# An antibody Fv against the helical face of regX3

A tyrosine stood out from a helix in the binding site on the sensory transduction protein regX3, followed along the chain by a run of arginines and lysines. The antibody Fv reviewed here met the tyrosine with its heavy chain (HC) and drew on both that chain and its light chain (LC) to meet the basic residues.

Target sequence: MKLNEEEKKIFEDFLSFLQLHPELKKWELSSEPVLSLPDLEIDPSQRLVRCNQKEVGLTAKEYSLLCLLTVNNGRVLTYSQIYEKVWGEALTINERGTIGYHVRNLRKKLYSADPHHPFIIESVREVGYRFQTTS

Starting Fv: VH: QVQLVQSGAEVKKPGASVKVSCKASGYTFTDYSTNWVRQAPGQGLEWMGWIDPGNGNTDYAQKVQGRVTMTADTSTSTAYMDLRSLRSDDTAVYYCARLLVYPDDEGGIVWGQGTTVTVSS VL: DIVMTQTPLSLSVTPGQPASISCKSSQSLDDPDGDRPLYWYLQKPGQPPQLLIYEVSNRFSGVPDRFSGSGSGTDFTLKISRVEAEDVGIYYCMQDTVWGTTFGQGTKVEIK

Backbone model:
């Protein structure tokens, strides 16, 4: 598969992220990357998510939110940043509530898989959301 | 336009089962959970559970756990709620709903018109 | 399950006067995630419920500014600054946490 310049940059950033987080698994040369955090595994090639070794069925929006937040682990993403990346549209007056609906459903599904998962999707009031591993 | 259209009223005897359908149109059915809420005569709203149509995941309220099965058929965009071992206190209007969705997200909050289920001897 | 308790259960209001509805949860709705999962619905006669307030204090699109919500922890309030005839119906608070979704018993608001 041939990547454009933007896709190459995203892929390179992902590989750099993996190198900075030795707790994450790395793949052999011929394998596609999988994001593996404590108690959370995301395989983009299969659109598969596991929490506590259990598959977690997510909607398209929930999956996109999880991927966006985990790739930015530790960083606060604003409502407008999240909305534009996940919905692909300009800002609306209800973006906060719309994002909130999908984030709450995502949290419920992760909680159901493991009530003690070692990460949090934190609501940063009046700003946005942050994924954060908890030690 | 975004709609949830439910099956018609049912009259059942105690011990029977009822299966209520809820056909979605005007939005991507698999992108949103479908909730079921009931309202007994003269009573408030009682949440029963939800289903995620894309993967079949469900969560049920404790009071109906073990008696309810929620399913979805993505080829027809239809959710189903099957309530078994009916009792007289299951008499209610049953709603399907897409809750907590805002207008800019594929049409916002949608409630079905309700399905009256009457359980009597 | 989290029990939501509304007071009063019935309210008769002179048009143009304020109304206030209390909703108390059996445990704190303050979430370590920073979430504020408390909602207010109005069910007008013969209609399904409609959302008024989301996340404690945010008015839903098209809801008049005479409606306001406040609260934290276990104590929440819906206020109507000037009740109008179209505000008649049953008001419900709802919580939506990882522990499930529950409604309060409802508060019937009437015009006297």
């Amino acid at each position: 598969m041939k990547l454009n310049e933007e896709e190459k940059k995203i892929f390179e950033d992902f590989l750099s992220f993996l190198q900075l987080h030795p707790e994450l698994k790395k793949w052999e040369l011929s394998s596609e990357p999988v994001l593996s955090l404590p108690d959370l595994e995301i395989d983009p090639s299969q659109r598969l998510v596991r929490c506590n070794q259990k598959e977690v069925g997510l909607t398209a929006k929930e999956y996109s939110l999880l991927c966006l937040l985990t790739v930015n682990n530790g960083r606060v993403l604003t409502y407008s940043q999240i909305y534009e990346k996940v919905w692909g549209e300009a800002l609306t007056i209800n973006e906060r509530g719309t994002i909130g609906y999908h984030v709450r459903n995502l949290r419920k599904k992760l909680y159901s898989a493991d009530p003690h998962h070692p990460f949090i999707i934190e609501s940063v009031r009046e700003v946005g959301y942050r994924f954060q591993t908890t030690s | 336009q975004v709609q949830l259209v439910q099956s018609g009223a049912e009259v059942k005897k105690p011990g029977a089962s009822v299966k209520v359908s809820c056909k979605a149109s005007g939005y991507t059915f698999t992108d949103y959970s479908t909730n079921w809420v009931r309202q007994a005569p003269g009573q408030g709203l009682e949440w029963m559970g939800w289903i995620d149509p894309g993967n079949g995941n469900t969560d049920y309220a404790q009071k109906v756990q073990g008696r309810v099965t929620m399913t979805a058929d993505t080829s027809t965009s239809t959710a189903y709620m099957d309530l078994r071992s009916l009792r007289s206190d299951d008499t209610a209007v049953y709603y399907c709903a897409r809750l907590l969705v805002y207008p800019d997200d594929e049409g916002g909050i949608v409630w079905g018109q309700g399905t009256t289920v009457t359980v009597s001897s | 399950d989290i029990v939501m308790t509304q007071t009063p259960l019935s309210l008769s209001v002179t048009p143009g006067q304020p109304a206030s509805i209390s909703c108390k949860s059996s445990q704190s709705l303050d979430d370590p995630d920073g979430d504020r999962p408390l909602y207010w619905y109005l069910q007008k006669p013969g209609q399904p419920p409609q959302l008024l307030i989301y996340e404690v204090s945010n008015r839903f699109s098209g809801v008049p500014d005479r409606f306001s919500g406040s609260g934290s922890g276990t104590d929440f309030t819906l206020k109507i600054s000037r009740v109008e005839a179209e505000d008649v119906g049953i008001y419900y608070c709802m919580q939506d946490t990882v522990w499930g979704t529950t409604f309060g018993q409802g508060t019937k608001v009437e015009i006297k």

Numbering is sequential along each chain and follows no antibody scheme. Binder residues carry an HC or LC label, and unlabelled residues belong to the target. All structures and changes in binding were computed, and none was checked by measurement.

In the starting model, HC Tyr32, HC Leu100 and HC Val101 gathered around that tyrosine, Tyr101, while acidic side chains paired with Arg104, Arg107, Lys108 and Lys109. Each round was built on and compared with the template, meaning the best design up to that point.

## The heavy-chain aspartates

In round 1, HC D52I, placed in the starting template, shifted predicted binding very unfavorably. HC Asp52, in CDR-H2, had formed a salt bridge with Lys109, although it also lay near the like charge of Glu62. The variant gave no reliable pose, but a likely cost was leaving the lysine facing a hydrocarbon side chain that could not balance its charge.

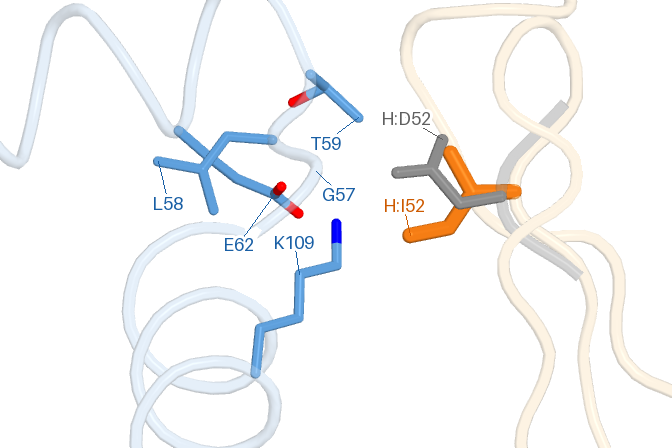
HC D52I is shown near Thr59, Glu62 and Lys109, with the old side chain in gray, the new one in orange and target residues in blue. Here and below, any dashes link polar atoms that lie close in one sampled model; a bond that most other predictions lack is treated as absent in the text.

Round 2 tested HC D105L, which was predicted to reduce affinity. In CDR-H3, HC Asp105 had rested against Thr98 and hydrogen-bonded to His102. Leucine has a similar branched shape but no polar atoms in its side chain, so it probably forfeited that bond. Its own placement was uncertain, and the template stayed as it was.

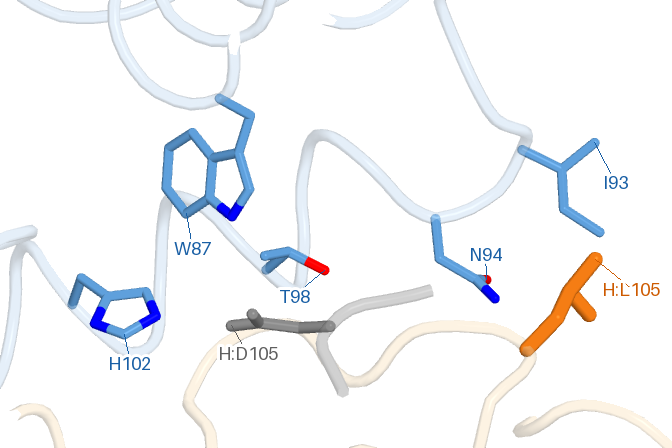
HC D105L is laid onto the earlier design's pose, near Asn94, Thr98 and His102.

With HC D31M in round 3, the Fv was expected to bind more loosely. HC Asp31, in CDR-H1, had only grazed Thr59, Ala60, Lys61 and His102, and the variant could not be positioned with confidence. Such faint contacts explained little, though methionine may have given up a longer-range attraction to Lys61.

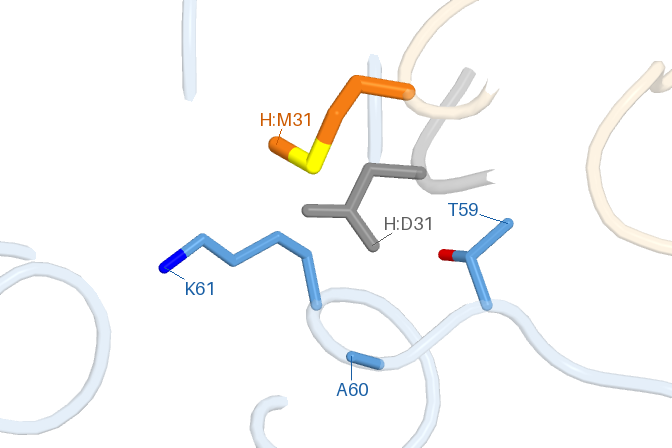
HC D31M is shown beside Thr59, Ala60 and Lys61.

Round 4 put HC D105Y into the template and moved computed binding unfavorably. No dependable pose showed what replaced the aspartate's contacts with Thr98 and His102. Tyrosine can form hydrogen bonds, yet it ranked below aspartate as leucine had, suggesting that this position preferred a compact or negatively charged group.

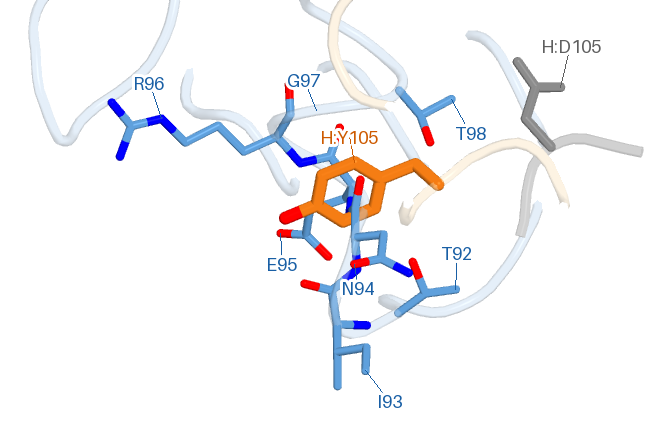
HC D105Y is laid onto the earlier design's pose, alongside the target stretch from Thr92 to Thr98.

## CDR-H2 and the light-chain loops along the basic patch

The round 5 pair, HC D52E/LC R36T, was rated neutral for predicted affinity and was not carried forward. HC Glu52 kept both the salt bridge to Lys109 and the proximity to Glu62. In CDR-L1, LC Arg36 had sat near the like charge of Arg125, whereas threonine made no lasting contact. LC Asp33 also lost its packing against Ile120. Glutamate therefore looked like a workable substitute, although the two mutations could have offset each other.

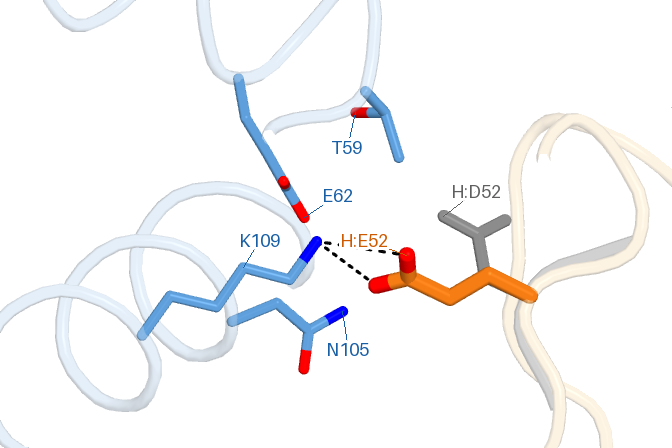
HC D52E is shown near Glu62, Asn105 and Lys109, with the old binder laid onto the new pose.

Once LC V98Q was introduced in round 6, the modelled Fv held the target more loosely. LC Val98, in CDR-L3, had nestled against Lys108 and Tyr111. The variant's geometry remained unresolved, but a lysine's hydrocarbon stem and an aromatic ring plausibly suited a compact nonpolar neighbor better than a flexible amide.

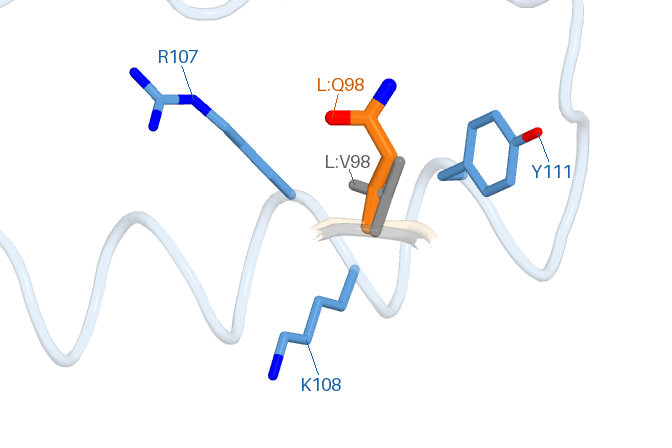
LC V98Q is shown with Arg107, Lys108 and Tyr111.

In round 7, HC D52W produced a large unfavorable shift in predicted binding. Like isoleucine, tryptophan removed the carboxylate that paired with Lys109 and yielded no trustworthy pose. Its bulk may have added crowding, but the feature shared by both variants was a hydrophobic group at a charged site.

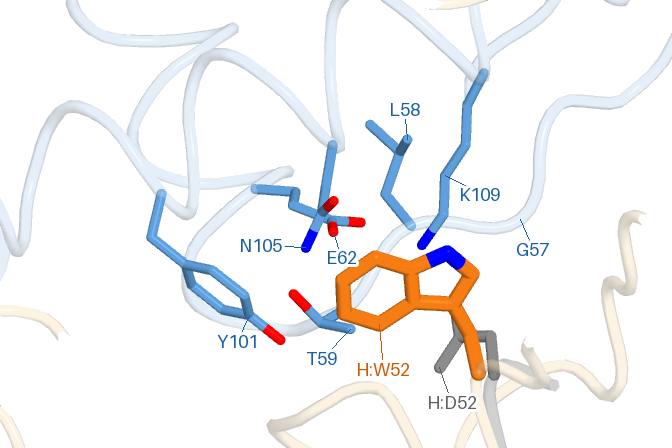
HC D52W is laid onto the earlier design's pose, among Thr59, Glu62, Tyr101, Asn105 and Lys109.

Round 8 tested LC D33Y, which was predicted to enhance affinity and became the template. LC Asp33 had formed a salt bridge with Arg107, packed against Arg107 and Ile120, and shared a backbone-to-backbone hydrogen bond with Ser123. Tyrosine gave up the salt bridge, kept the other contacts and added backbone-mediated hydrogen bonds with Arg107 and Ser123. Nearby, LC Asp35 gained a hydrogen bond to Ser123. Because LC Asp35 already offered Arg107 a countercharge, a ring covering the arginine and isoleucine may have been worth more than another acid.

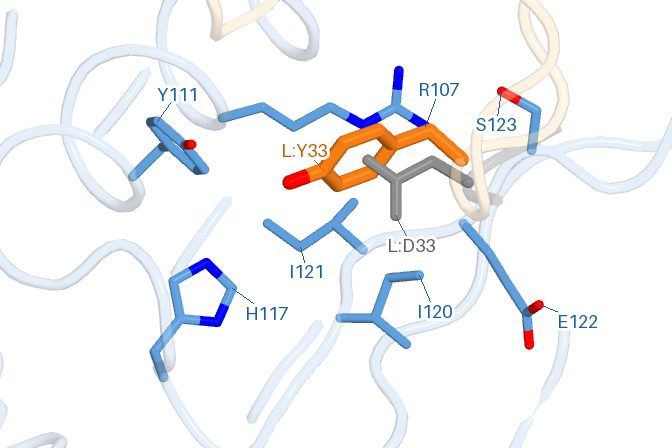
LC D33Y is shown with Arg107, Tyr111, His117 and the stretch from Ile120 to Ser123.

## The surfaces around Tyr101 and Tyr111

With HC Y32D in round 9, the Fv was expected to bind less tightly than the new template. The ring of HC Tyr32, in CDR-H1, had lain against Tyr101 and His102. Aspartate still touched Tyr101 and even hydrogen-bonded to it, but the His102 packing disappeared, as did a backbone hydrogen bond between LC Tyr33 and Ser123. The new polar contact apparently did not repay the loss of aromatic surface.

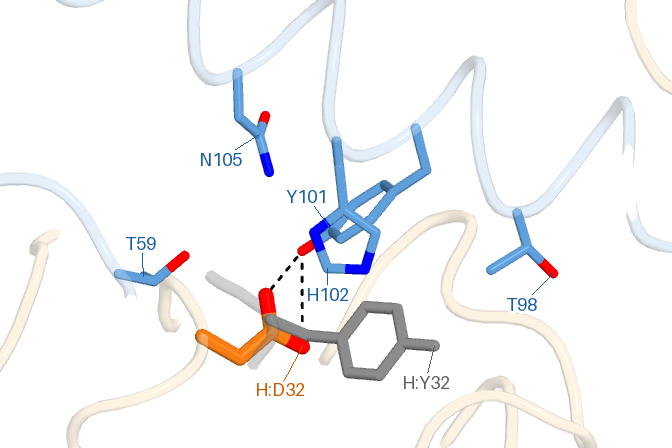
HC Y32D is shown near Thr98, Tyr101, His102 and Asn105.

Placing HC V101G/LC T97S in the template in round 10 shifted computed binding unfavorably. HC Val101, in CDR-H3, had packed against Tyr101. Glycine scarcely reached that ring, and HC Tyr32 lost its packing there too. In CDR-L3, LC Ser97 only brushed Lys108, as the threonine had. The contacts pointed to glycine as the likelier cause, through lost surface or a floppier loop, but neither mutation was tested alone.

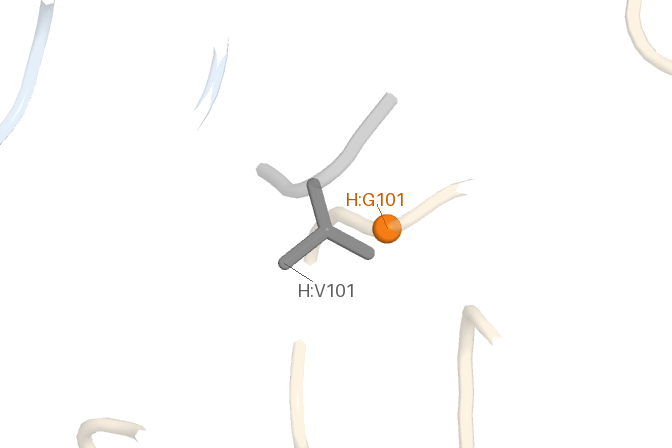
HC V101G is shown with the old binder laid onto the new pose and no target residue close enough to draw.

The round 11 pair, HC I109E/LC W99K, was predicted to raise affinity, and both mutations entered the template. LC Trp99 had hydrogen-bonded to Tyr111 at the start but by now made only glancing contact, whereas lysine packed against the ring. HC position 109, in CDR-H3, had no stable target contact before or after. Meanwhile, packing was lost between HC Tyr32 and His102 and between HC Asn55 and Gly57, along with a backbone hydrogen bond between LC Tyr33 and Ser123. Lysine can lie favorably along an aromatic face, which may have helped, but an indirect contribution from the glutamate could not be excluded.

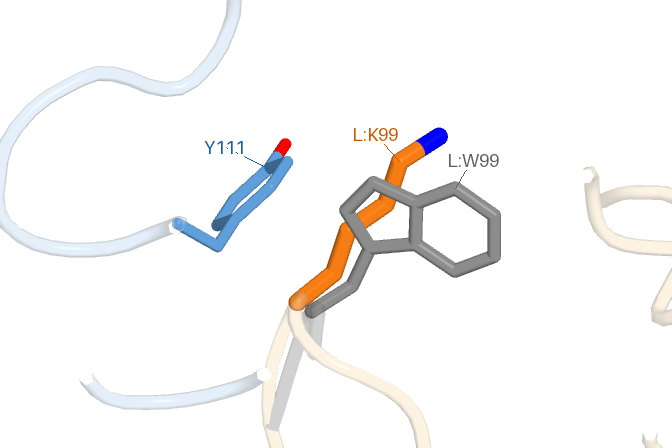
LC W99K is shown beside Tyr111.

Once HC S33H/HC L100D was introduced in round 12, modelled binding loosened. Both positions kept their backbone hydrogen bonds, HC His33 with Tyr101 and HC Asp100 with Arg104, and the histidine added packing and a hydrogen bond with Asn105. These contacts did not explain the decline. One possibility was the cost of stripping water from the new side chains, particularly an aspartate that gained no salt bridge.

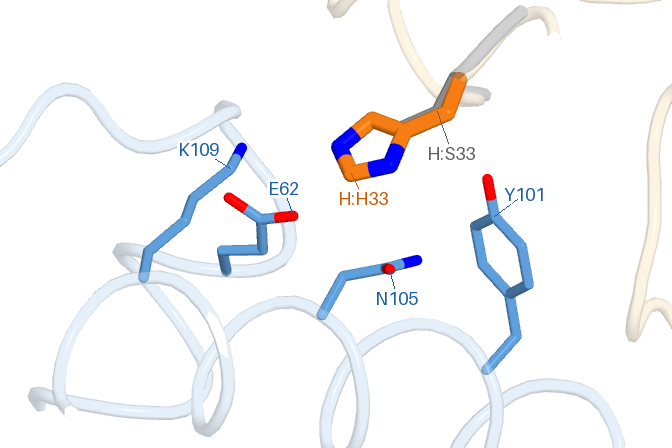
HC S33H is shown with Glu62, Tyr101, Asn105 and Lys109.

## The flanks and center of the helical face

In round 13, HC D52N moved predicted binding unfavorably. Asparagine packed against Lys109 and removed the like-charge pairing with Glu62, but lost the salt bridge. New hydrogen bonds from HC Asp104 to Thr92 and Thr98, and from HC Asp105 to His102, did not make up the difference. As asparagine closely matches aspartate in shape, this was the clearest sign that the charge mattered. The larger penalties for isoleucine and tryptophan suggested that polarity or shape counted as well.

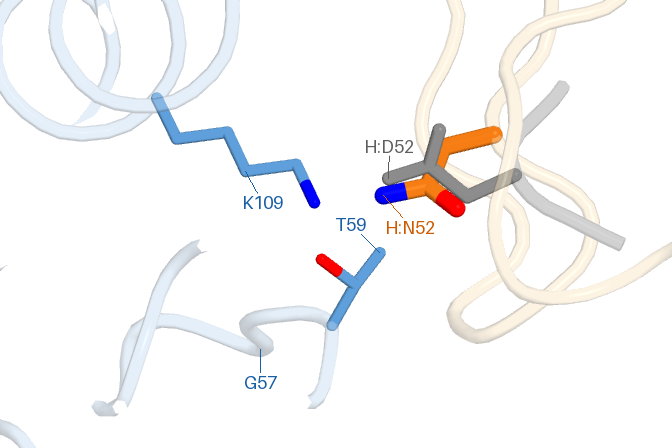
HC D52N is shown with Gly57, Thr59 and Lys109.

Round 14 tested LC G34D, which was computed to enhance affinity and was carried forward. LC Gly34, in CDR-L1, had skimmed Ser123 and Arg125, and the aspartate found no persistent partner. Elsewhere, LC Tyr33 gained packing with Ile121, HC Asp52 met Thr59, and HC Asn55 hydrogen-bonded to the Leu58 backbone. In exchange, LC Pro32 lost its packing with Ile120, LC Val98 its packing with Arg107, and LC Tyr33 its backbone-to-backbone bond with Ser123. No direct contact accounted for the gain, which may have reflected a less flexible loop or general attraction to the basic surface.

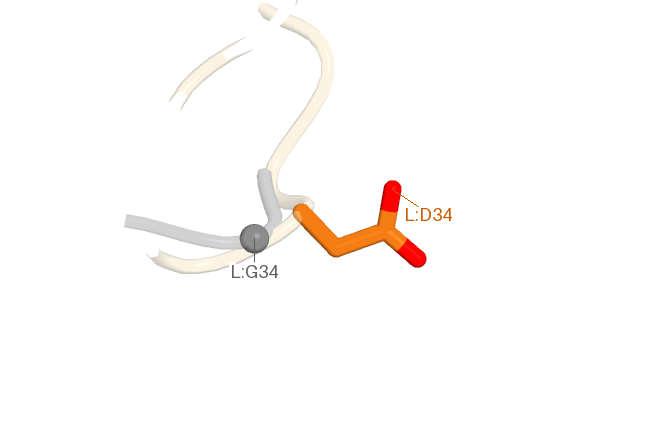
LC G34D is shown with the old binder laid onto the new pose and no target residue near enough to appear.

With HC N57Q in round 15, the Fv was expected to bind more weakly. The longer CDR-H2 amide kept the hydrogen bond to the Gly57 backbone and reached Lys109. Around it, HC Asp52 traded packing with Thr59 for Lys109, HC Asn55 moved its bond from the Leu58 backbone to that of Gly57, and HC Ser33 gained a hydrogen bond to Tyr101. HC Leu100 lost its backbone bond with Arg104. This mixed exchange offered no single cause, though the extra length may have nudged the heavy chain into a poorer fit.

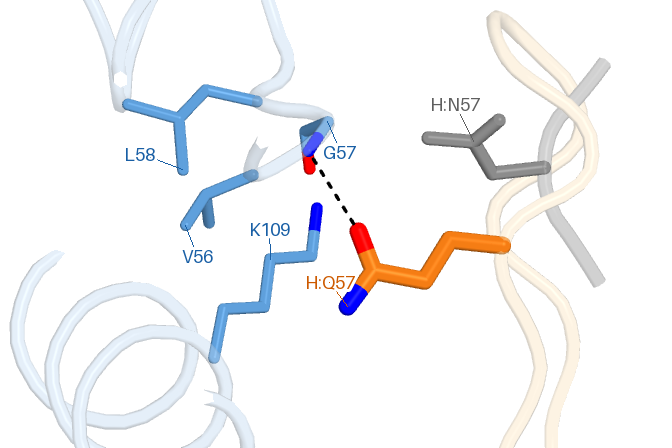
HC N57Q is shown with Val56, Gly57, Leu58 and Lys109.

Round 16 placed HC Y32F/HC P103K in the template and shifted predicted binding unfavorably. HC Phe32 packed against Tyr101 as the tyrosine had. In CDR-H3, HC Pro103 had sat against Gly97, whereas lysine made only marginal contact with Asn94 and Gly97. Losing proline's close fit and rigidity was a plausible cause, but the effect of the missing tyrosine hydroxyl could not be separated from it.

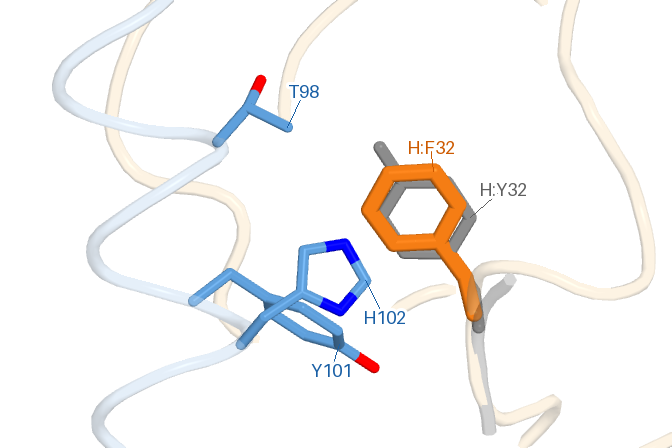
HC Y32F is shown with Thr98, Tyr101 and His102.

## The whole interface

The best design was the template from round 14, carrying HC I109E and LC D33Y/G34D/W99K. It ranked far above the start in predicted binding, and its interface was modelled with confidence.

Final Fv: VH: QVQLVQSGAEVKKPGASVKVSCKASGYTFTDYSTNWVRQAPGQGLEWMGWIDPGNGNTDYAQKVQGRVTMTADTSTSTAYMDLRSLRSDDTAVYYCARLLVYPDDEGGEVWGQGTTVTVSS VL: DIVMTQTPLSLSVTPGQPASISCKSSQSLDDPYDDRPLYWYLQKPGQPPQLLIYEVSNRFSGVPDRFSGSGSGTDFTLKISRVEAEDVGIYYCMQDTVKGTTFGQGTKVEIK

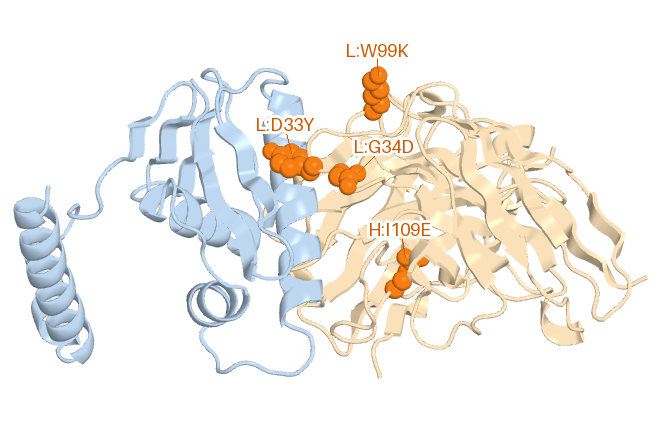
The whole final complex is shown with the target in pale blue, the binder in pale orange and the side chains that differ from the start as orange spheres.

The predictions favored a binder that met the target's basic residues with acids: HC Asp31 for Lys61, HC Asp52 for Lys109, LC Asp35 for Arg107, LC Glu55 for Arg104 and LC Asp96 for Lys108. The evidence was strongest for a carboxylate at HC position 52, while those light-chain acids were never varied. Aspartate was also preferred at HC position 105, beside Asn94, and at LC position 34, where it had no direct partner.

Between the charges, the models favored close packing. That meant an aromatic HC Tyr32 and a nonpolar HC Val101 against Tyr101, HC Pro103 against Gly97, LC Tyr33 across Arg107, Ile120 and Ile121, and a compact LC Val98 against Lys108 and Tyr111. The short amide of HC Asn57 suited the Gly57 backbone, and HC Glu109 and LC Lys99 were supported only as a pair.

Above all, the predictions argued against hydrophobic replacements for the acid facing Lys109. They also disfavored trimming the side chains around Tyr101 and lengthening HC Asn57 or LC Val98 to glutamine. An added hydrogen bond was no reason in itself to give up an established salt bridge or a well-packed ring.